# Designing a Minibinder for the Ribonuclease P Protein

The target is the protein component of ribonuclease P, the enzyme that trims precursor tRNAs, from Bacteroidota.

Target sequence: MWIEKTIPIKMNKVSTLNRLKGKELIDALFRKGTVRRSKHLLLKVLEAKESETVLYVGVSVPKRNFKRAVDRNKIKRQLRIALKNAEENIPFSGACMLIYTGRKHPLTSELVEGVKELFGQSNSVD

The site spans a helix, neighboring strands and loops, and mixes nonpolar side chains with lysines and arginines. A 64-residue minibinder faces it with two helices.

Starting design: MDDDEFKERFEEKFKALVPDVIELIKEEGENGGGSPESVASLIRDLIILLESMFDQYLDAYRDQ

Predicted structure:
């Protein structure tokens, strides 16, 4: 059974990015998260309500598009860089999963712009 | 963790994506789209979403 009482005070924006871990938080993201889609990216996001200043982030690159682990790991690193570059534009805390859906090796700059777009979709992000 | 518990949680996770699928399909239809290419791309992205969430879940279990 889920408990919502761990929602801390709301900050203006997220102040820390941590790796997404723990089956309870991942379960919450599956069950209550919403999906956002842009060119070559998917984002599943669960916003914390007046809670953490932390956003827990998972990144993923599908094996079906990139069979070699070295390629997947490079792109995962690029995704994390893009998230860090967009960190100040993230308007909420909680949990998310950022997924690269493209078939070609991306430029990190493309990922940065895509991440900013995804986090801007939910509402008045400025 | 036993296999039956894992399979039940997998089914739960799959069902949790149904609202996402519905929402994305509605957005494609409202944009006047629904072309075969647009639908195929959406389906591919949804498969990737499921695979990615499942892999993340497995990684969490392996990194106890």
């Amino acid at each position: 059974m889920w408990i919502e009482k761990t929602i801390p005070i709301k900050m203006n924006k997220v102040s820390t990015l941590n790796r997404l871990k723990g089956k309870e938080l991942i379960d919450a993201l599956f069950r209550k998260g919403t999906v956002r889609r842009s060119k070559h990216l998917l984002l599943k996001v669960l916003e914390a309500k007046e809670s953490e200043t932390v956003l827990y982030v998972g990144v993923s690159v599908p094996k079906r598009n990139f069979k070699r682990a070295v390629d997947r790991n490079k792109i995962k690193r690029q995704l994390r860089i893009a998230l860090k570059n967009a960190e100040e534009n993230i308007p909420f805390s909680g949990a998310c999963m950022l997924i690269y859906t493209g078939r070609k090796h991306p430029l990190t700059s493309e990922l940065v712009e895509g991440v900013k777009e995804l986090f801007g979709q939910s509402n008045s992000v400025d | 963790m036993d296999d039956d518990e894992f399979k039940e949680r997998f089914e739960e996770k799959f069902k949790a994506l149904v609202p996402d699928v519905i929402e994305l399909i509605k957005e494609e239809g409202e944009n006047g789209g629904g072309s075969p290419e647009s639908v195929a791309s959406l389906i591919r992205d949804l498969i990737i979403l499921l695979e990615s969430m499942f892999d993340q879940y497995l990684d969490a279990y392996r990194d106890q």

None of these binders was made or tested; all structures and binding effects are predictions. Each candidate adds substitutions to the working design, the best so far. Residues belong to the binder unless marked as the target's.

## 1. D20Q+L42E

D20 touches target V35 and forms a salt bridge with target K44, while L42 rests against target R37. Which is predicted to bind more tightly, this candidate or the starting design?

Prediction: The starting design, which is kept. The candidate cannot be placed reliably on the target, so contacts cannot show which substitution is responsible.

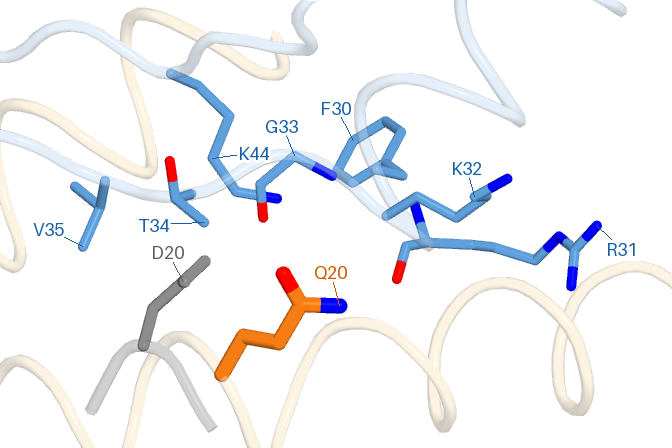
D20Q overlaid on the starting pose near target V35 and K44, with the old side chain gray, the new one orange and target residues blue. Each close-up shows one of several predicted models, with close polar atoms joined by dashes; only those that persist from model to model count as bonds in the text.

## 2. L24Y+F54A+Q56K

L24 touches target V35, F54 grazes target F30, and Q56 lies against target M97. Do these substitutions leave predicted affinity intact?

Prediction: No, affinity drops, and they are discarded. No dependable complex emerges. One possible cost is putting a charged lysine beside nonpolar target M97.

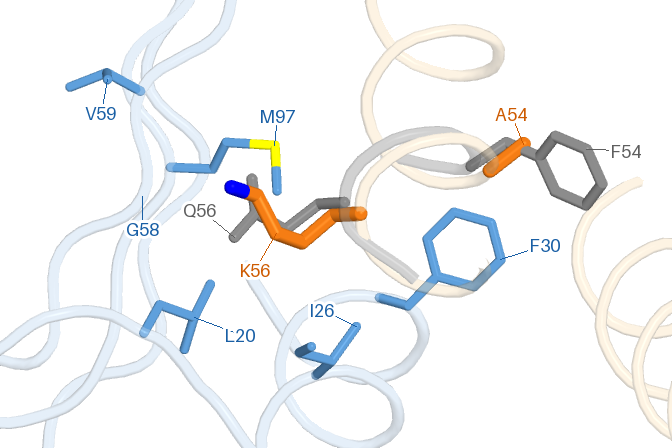
Q56K and F54A near target I26, F30 and M97.

## 3. I47D+S52Y

I47 brushes target R64, while S52 hydrogen-bonds to target S60 and touches target I99. Does this candidate gain or lose predicted affinity?

Prediction: It loses a great deal and is set aside. Its placement is uncertain, but tyrosine may be too large for the space where serine makes its hydrogen bond.

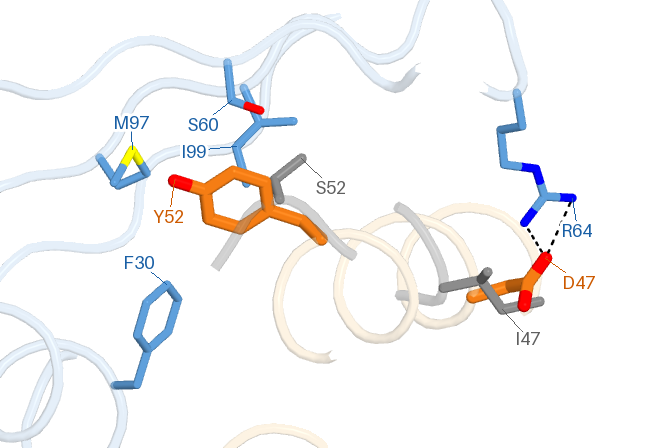
S52Y and I47D near target S60, R64 and I99.

## 4. I47A+S52A+M53A

Alanine replaces the same residues along with M53, which contacts target L29, F30, K44 and M97. Does this reduce predicted affinity?

Prediction: Yes, affinity seems to decrease, so the starting design stays. Alanine cannot make serine's side-chain hydrogen bond, which may matter, but without a reliable structure the cause remains open.

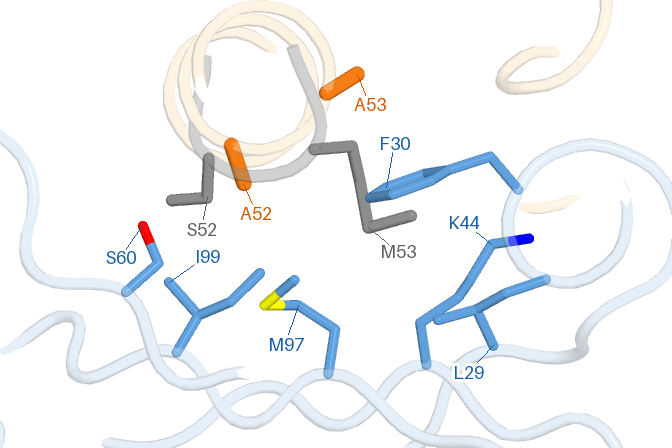
M53A and S52A near target F30, S60 and M97.

## 5. K13I+Q56Y

K13 forms a salt bridge with target D27 and touches target F30; Q56 meets target M97. Which is expected to bind more tightly, this candidate or the working design?

Prediction: The candidate, which becomes the working design. I13 lies against target F30 and R31, and Y56 nestles among target L20, I26, F30, G58 and M97. Burying more nonpolar surface probably outweighs the lost salt bridge, though neither substitution can be credited alone.

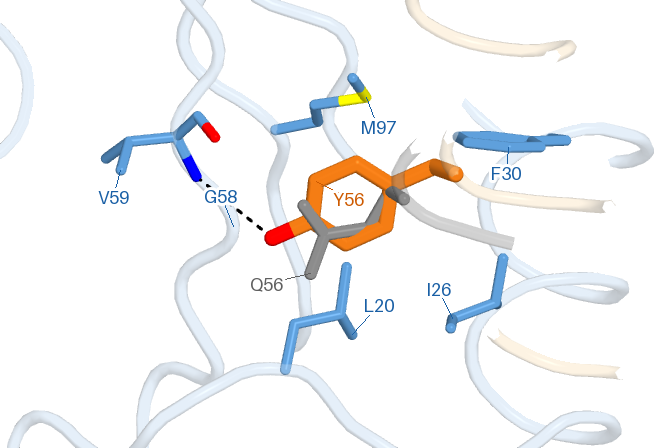
Q56Y near target L20, I26, F30, G58 and M97.

## 6. L17I+D20A

In the first helix, L17 skims target V35 and K44. D20 now touches target T34 and V35, hydrogen-bonding to the latter's backbone. Is predicted affinity preserved?

Prediction: No, it drops, and the pair is discarded. I17 only grazes target F30, and A20 has no lasting contact. Losing the backbone hydrogen bond is a likely cost.

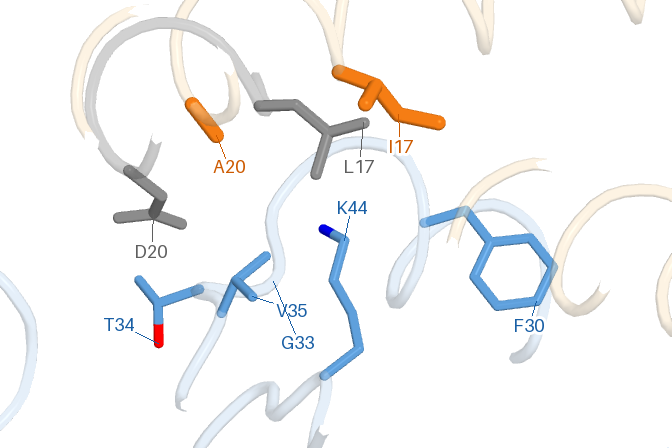
D20A and L17I near target F30, T34 and V35.

## 7. L24Y+Y57N

L24 rests against target R37. Y57 touches target D27 and F30 and hydrogen-bonds to that aspartate. Is affinity predicted to rise or fall?

Prediction: It falls sharply, and the working design stands. The candidate has no trustworthy placement. Small, polar asparagine may cover the target helix poorly, and L24Y, also present in candidate 2, may contribute.

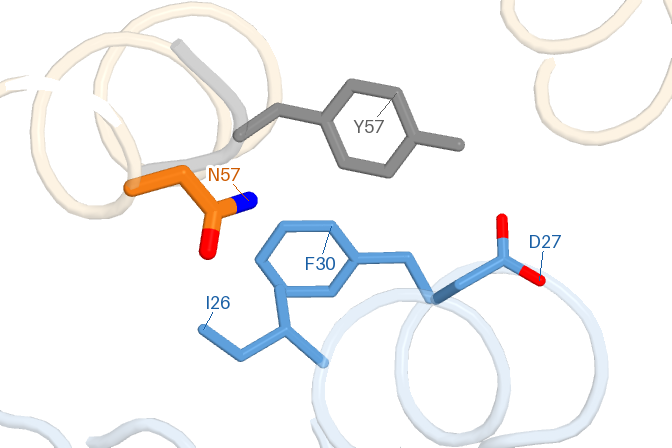
Y57N overlaid on the working design's pose near target I26, D27 and F30.

## 8. D20Q+I25L+R44D

D20 bonds to the backbone of target V35, I25 has no stable contact, and R44 sits near the likewise positive target R103. Do these substitutions reduce predicted affinity?

Prediction: No, affinity seems to increase, and all three carry forward. Q20 hydrogen-bonds to the backbone of target G33 and V35, D44 forms a salt bridge with target R103, and L25 stays off the interface. Turning repulsion into attraction plausibly helps, as may an amide that both donates and accepts hydrogen bonds.

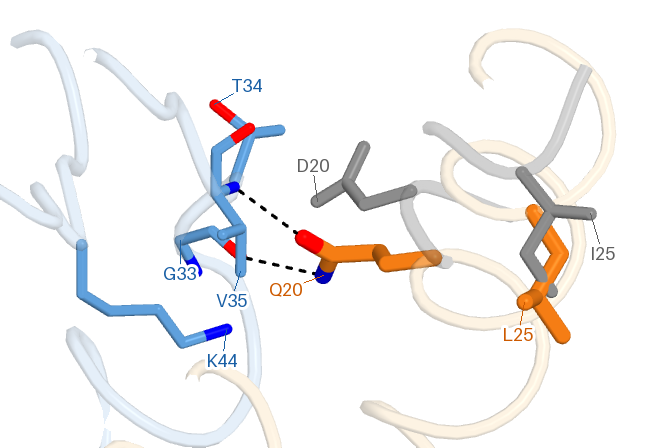
D20Q and I25L, shown with target G33, T34 and V35.

## 9. D45Y+A60K

D45 forms a salt bridge with target R37 and touches target L42; A60 brushes target K23 and I26. Which has the tighter predicted binding, this candidate or the working design?

Prediction: The working design, by a wide margin, so it stays. No reliable complex is modelled. Tyrosine removes a favorable charge and lysine adds a positive one near target K23, so either could hurt.

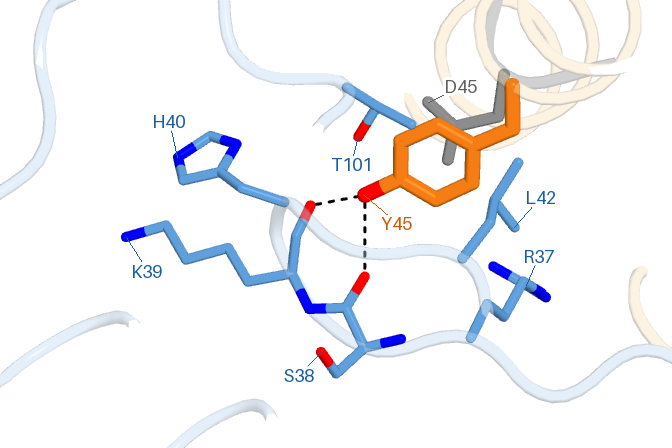
D45Y near target R37, L42 and T101.

## 10. L42A+D44N

In the second helix, L42 leans on target R37 and D44 pairs with target R103. Does this candidate keep predicted affinity intact?

Prediction: No, affinity drops, and it is set aside. A42 scarcely reaches target R37, and N44 only skims target R64 and R103. The loss probably reflects reduced packing, the missing salt bridge, or both.

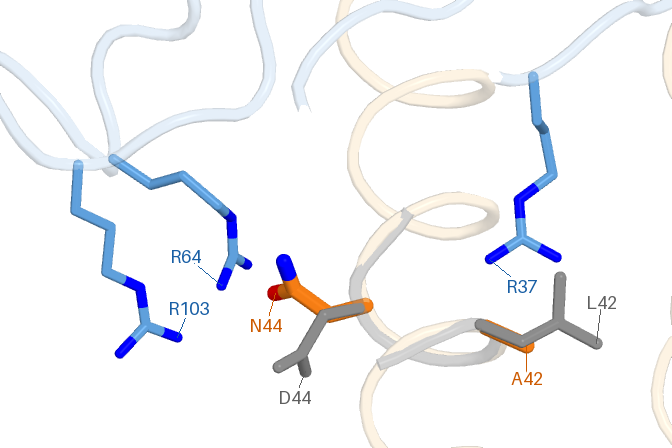
D44N and L42A near target R37, R64 and R103.

## 11. S41R+L42T

S41 now makes only glancing contact with target R37, while L42 presses against it. Does the candidate gain or lose predicted affinity?

Prediction: It loses affinity and is not kept. R41 touches target R37 and hydrogen-bonds to the backbone of target S38, and T42 hydrogen-bonds to target R37. These bonds apparently fail to offset the neighboring positive charges or the loss of leucine's packing.

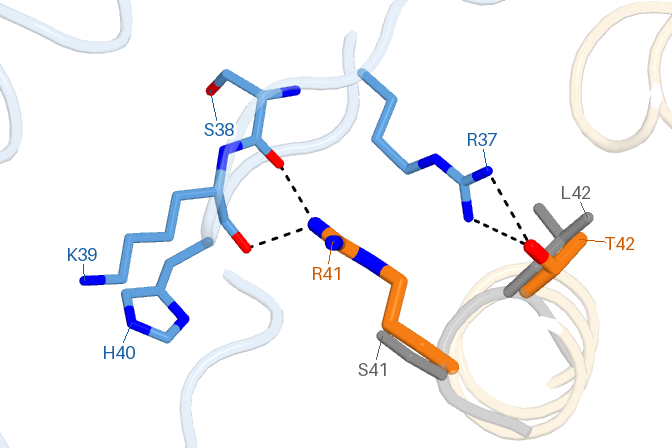
S41R and L42T near target R37 and S38.

## 12. M1S+E11G+Y57L

M1, at the chain's start, grazes target K23, and E11 has no stable contact. Y57 covers target F30 and hydrogen-bonds to target D27. Do these substitutions reduce predicted affinity?

Prediction: No, affinity seems to increase, and this becomes the working design. L57 fits against target I26 and F30, while S1 and G11 make no lasting contact. R9 also gains contact with target D27, and Y61 with target K23. Together with candidate 7, this suggests that position 57 needs nonpolar bulk more than a hydrogen bond.

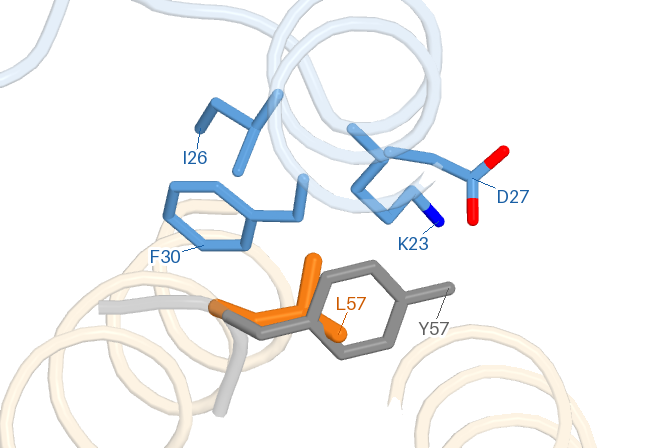
Y57L near target K23, I26, D27 and F30.

## 13. P19E+M53A

P19 lies in the first helix, off the interface, and M53 touches target F30. Which is predicted to bind more tightly, this candidate or the working design?

Prediction: The candidate, so both substitutions carry forward. A53 still touches target F30, and E19 has no steady partner. S41 regains a hydrogen bond to target R37, I48 shifts from target R64 to target I99, and D44 replaces E51 in a salt bridge with target R64. Alanine may let the second helix settle differently, while removing proline may steady the first.

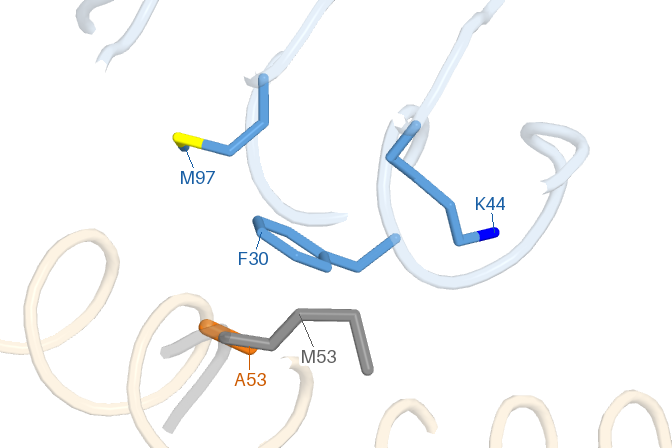
M53A near target F30, K44 and M97.

## 14. I13V+A16G

I13 contacts target F30 and R31, and A16 also meets that arginine. Does trimming both leave predicted affinity intact?

Prediction: No, affinity drops steeply, and the pair is discarded. V13 touches target D27 instead, and G16 loses steady contact. The shorter residues probably uncover this part of the target helix, and glycine may also loosen the binder's own helix.

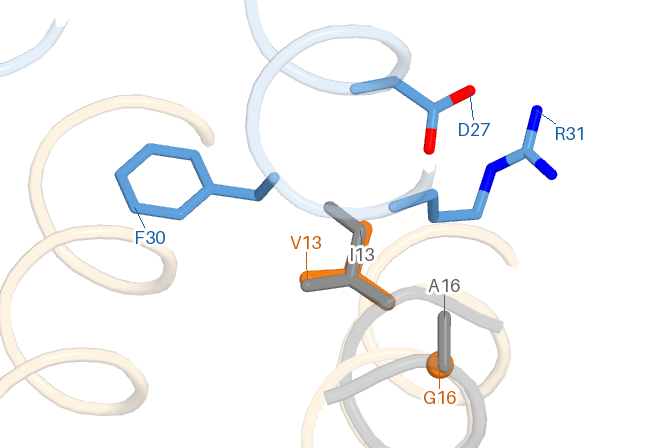
I13V and A16G near target D27, F30 and R31.

## 15. A16L+D55K

A16 touches target R31, and D55 forms a salt bridge with target K63. Is predicted affinity gained or lost?

Prediction: The candidate loses affinity, so the working design stays. L16 still touches target R31, but K55 finds no stable partner. Reversing the charge is a likely cost, although leucine's bulk may also contribute.

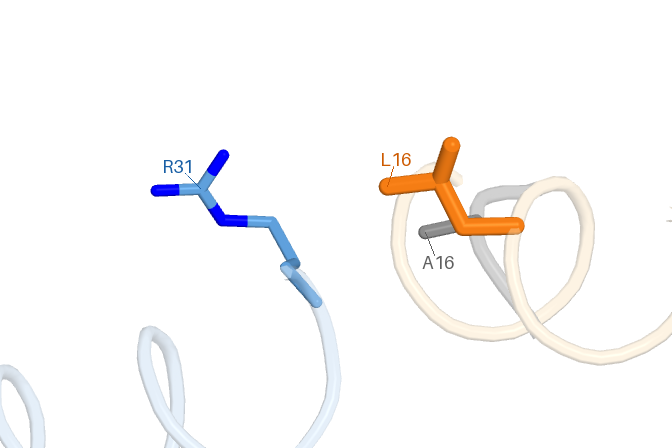
A16L beside target R31.

## 16. E5R+L49Y+S52A

E5 forms a salt bridge with target K23, and L49 touches target L42. S52 contacts target F30 and hydrogen-bonds to target S60. Do these substitutions reduce predicted affinity?

Prediction: Yes, affinity seems to decrease greatly, and none is kept. Y49 reaches target F30, L42 and K44, hydrogen-bonding to the lysine, and A52 touches target I99, but R5 has no steady contact. Losing the salt bridge and serine's hydrogen bond may outweigh the new contacts.

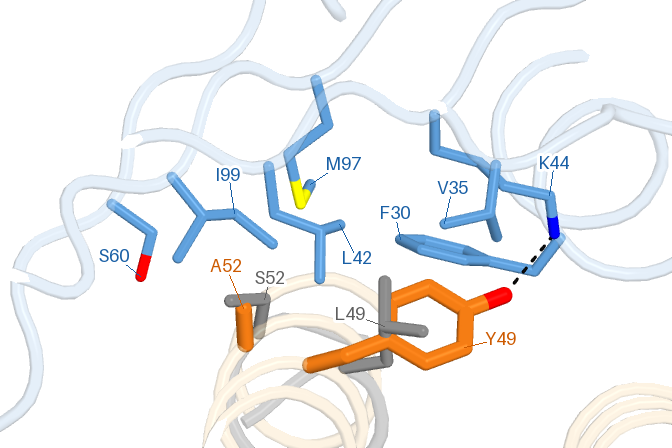
L49Y and S52A near target F30, L42, K44 and S60.

## What this target wants

Candidate 13 is the best overall, with far better predicted binding than the start. It carries M1S+E11G+K13I+P19E+D20Q+I25L+R44D+M53A+Q56Y+Y57L, and its interface is modelled with confidence.

Final design: SDDDEFKERFGEIFKALVEQVIELLKEEGENGGGSPESVASLIDDLIILLESAFDYLLDAYRDQ

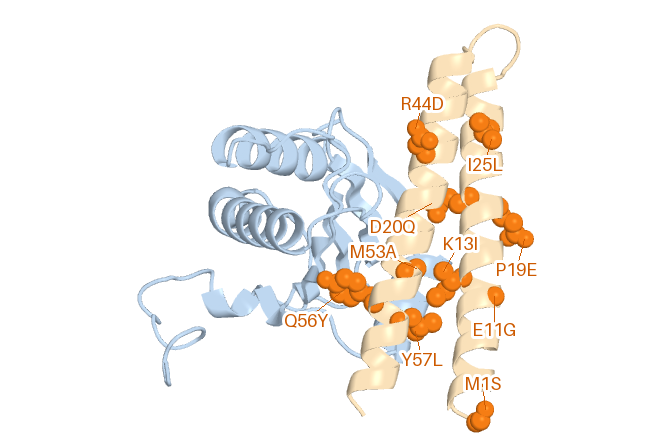
The final complex, with the target pale blue, the binder pale orange and side chains that differ from the start as orange spheres.

Because substitutions came in groups, preferences at single positions are inferences. The predictions favor nonpolar coverage of the target helix and its surroundings: I13 and A16 around target F30 and R31, aromatic Y56 among target L20, I26 and M97, and L57 against target I26. Alanine suffices at position 53, while I48 and L49 cover target I99 and L42.

Around this core, they favor acidic side chains facing the target's positive ones: E5 with target K23, E28 and D45 with target R37, D44 with target R64 or R103, and D55 with target K63. They also favor leucine at 42 against target R37, a small hydrogen-bonding serine at 52 for target S60, and a polar residue at 20, where glutamine ends up bonding to target K44.

The predictions argue against positive charges beside the target's lysines and arginines, trimming positions 13, 16 and 42, and tyrosine at 24, 45, 49 or 52.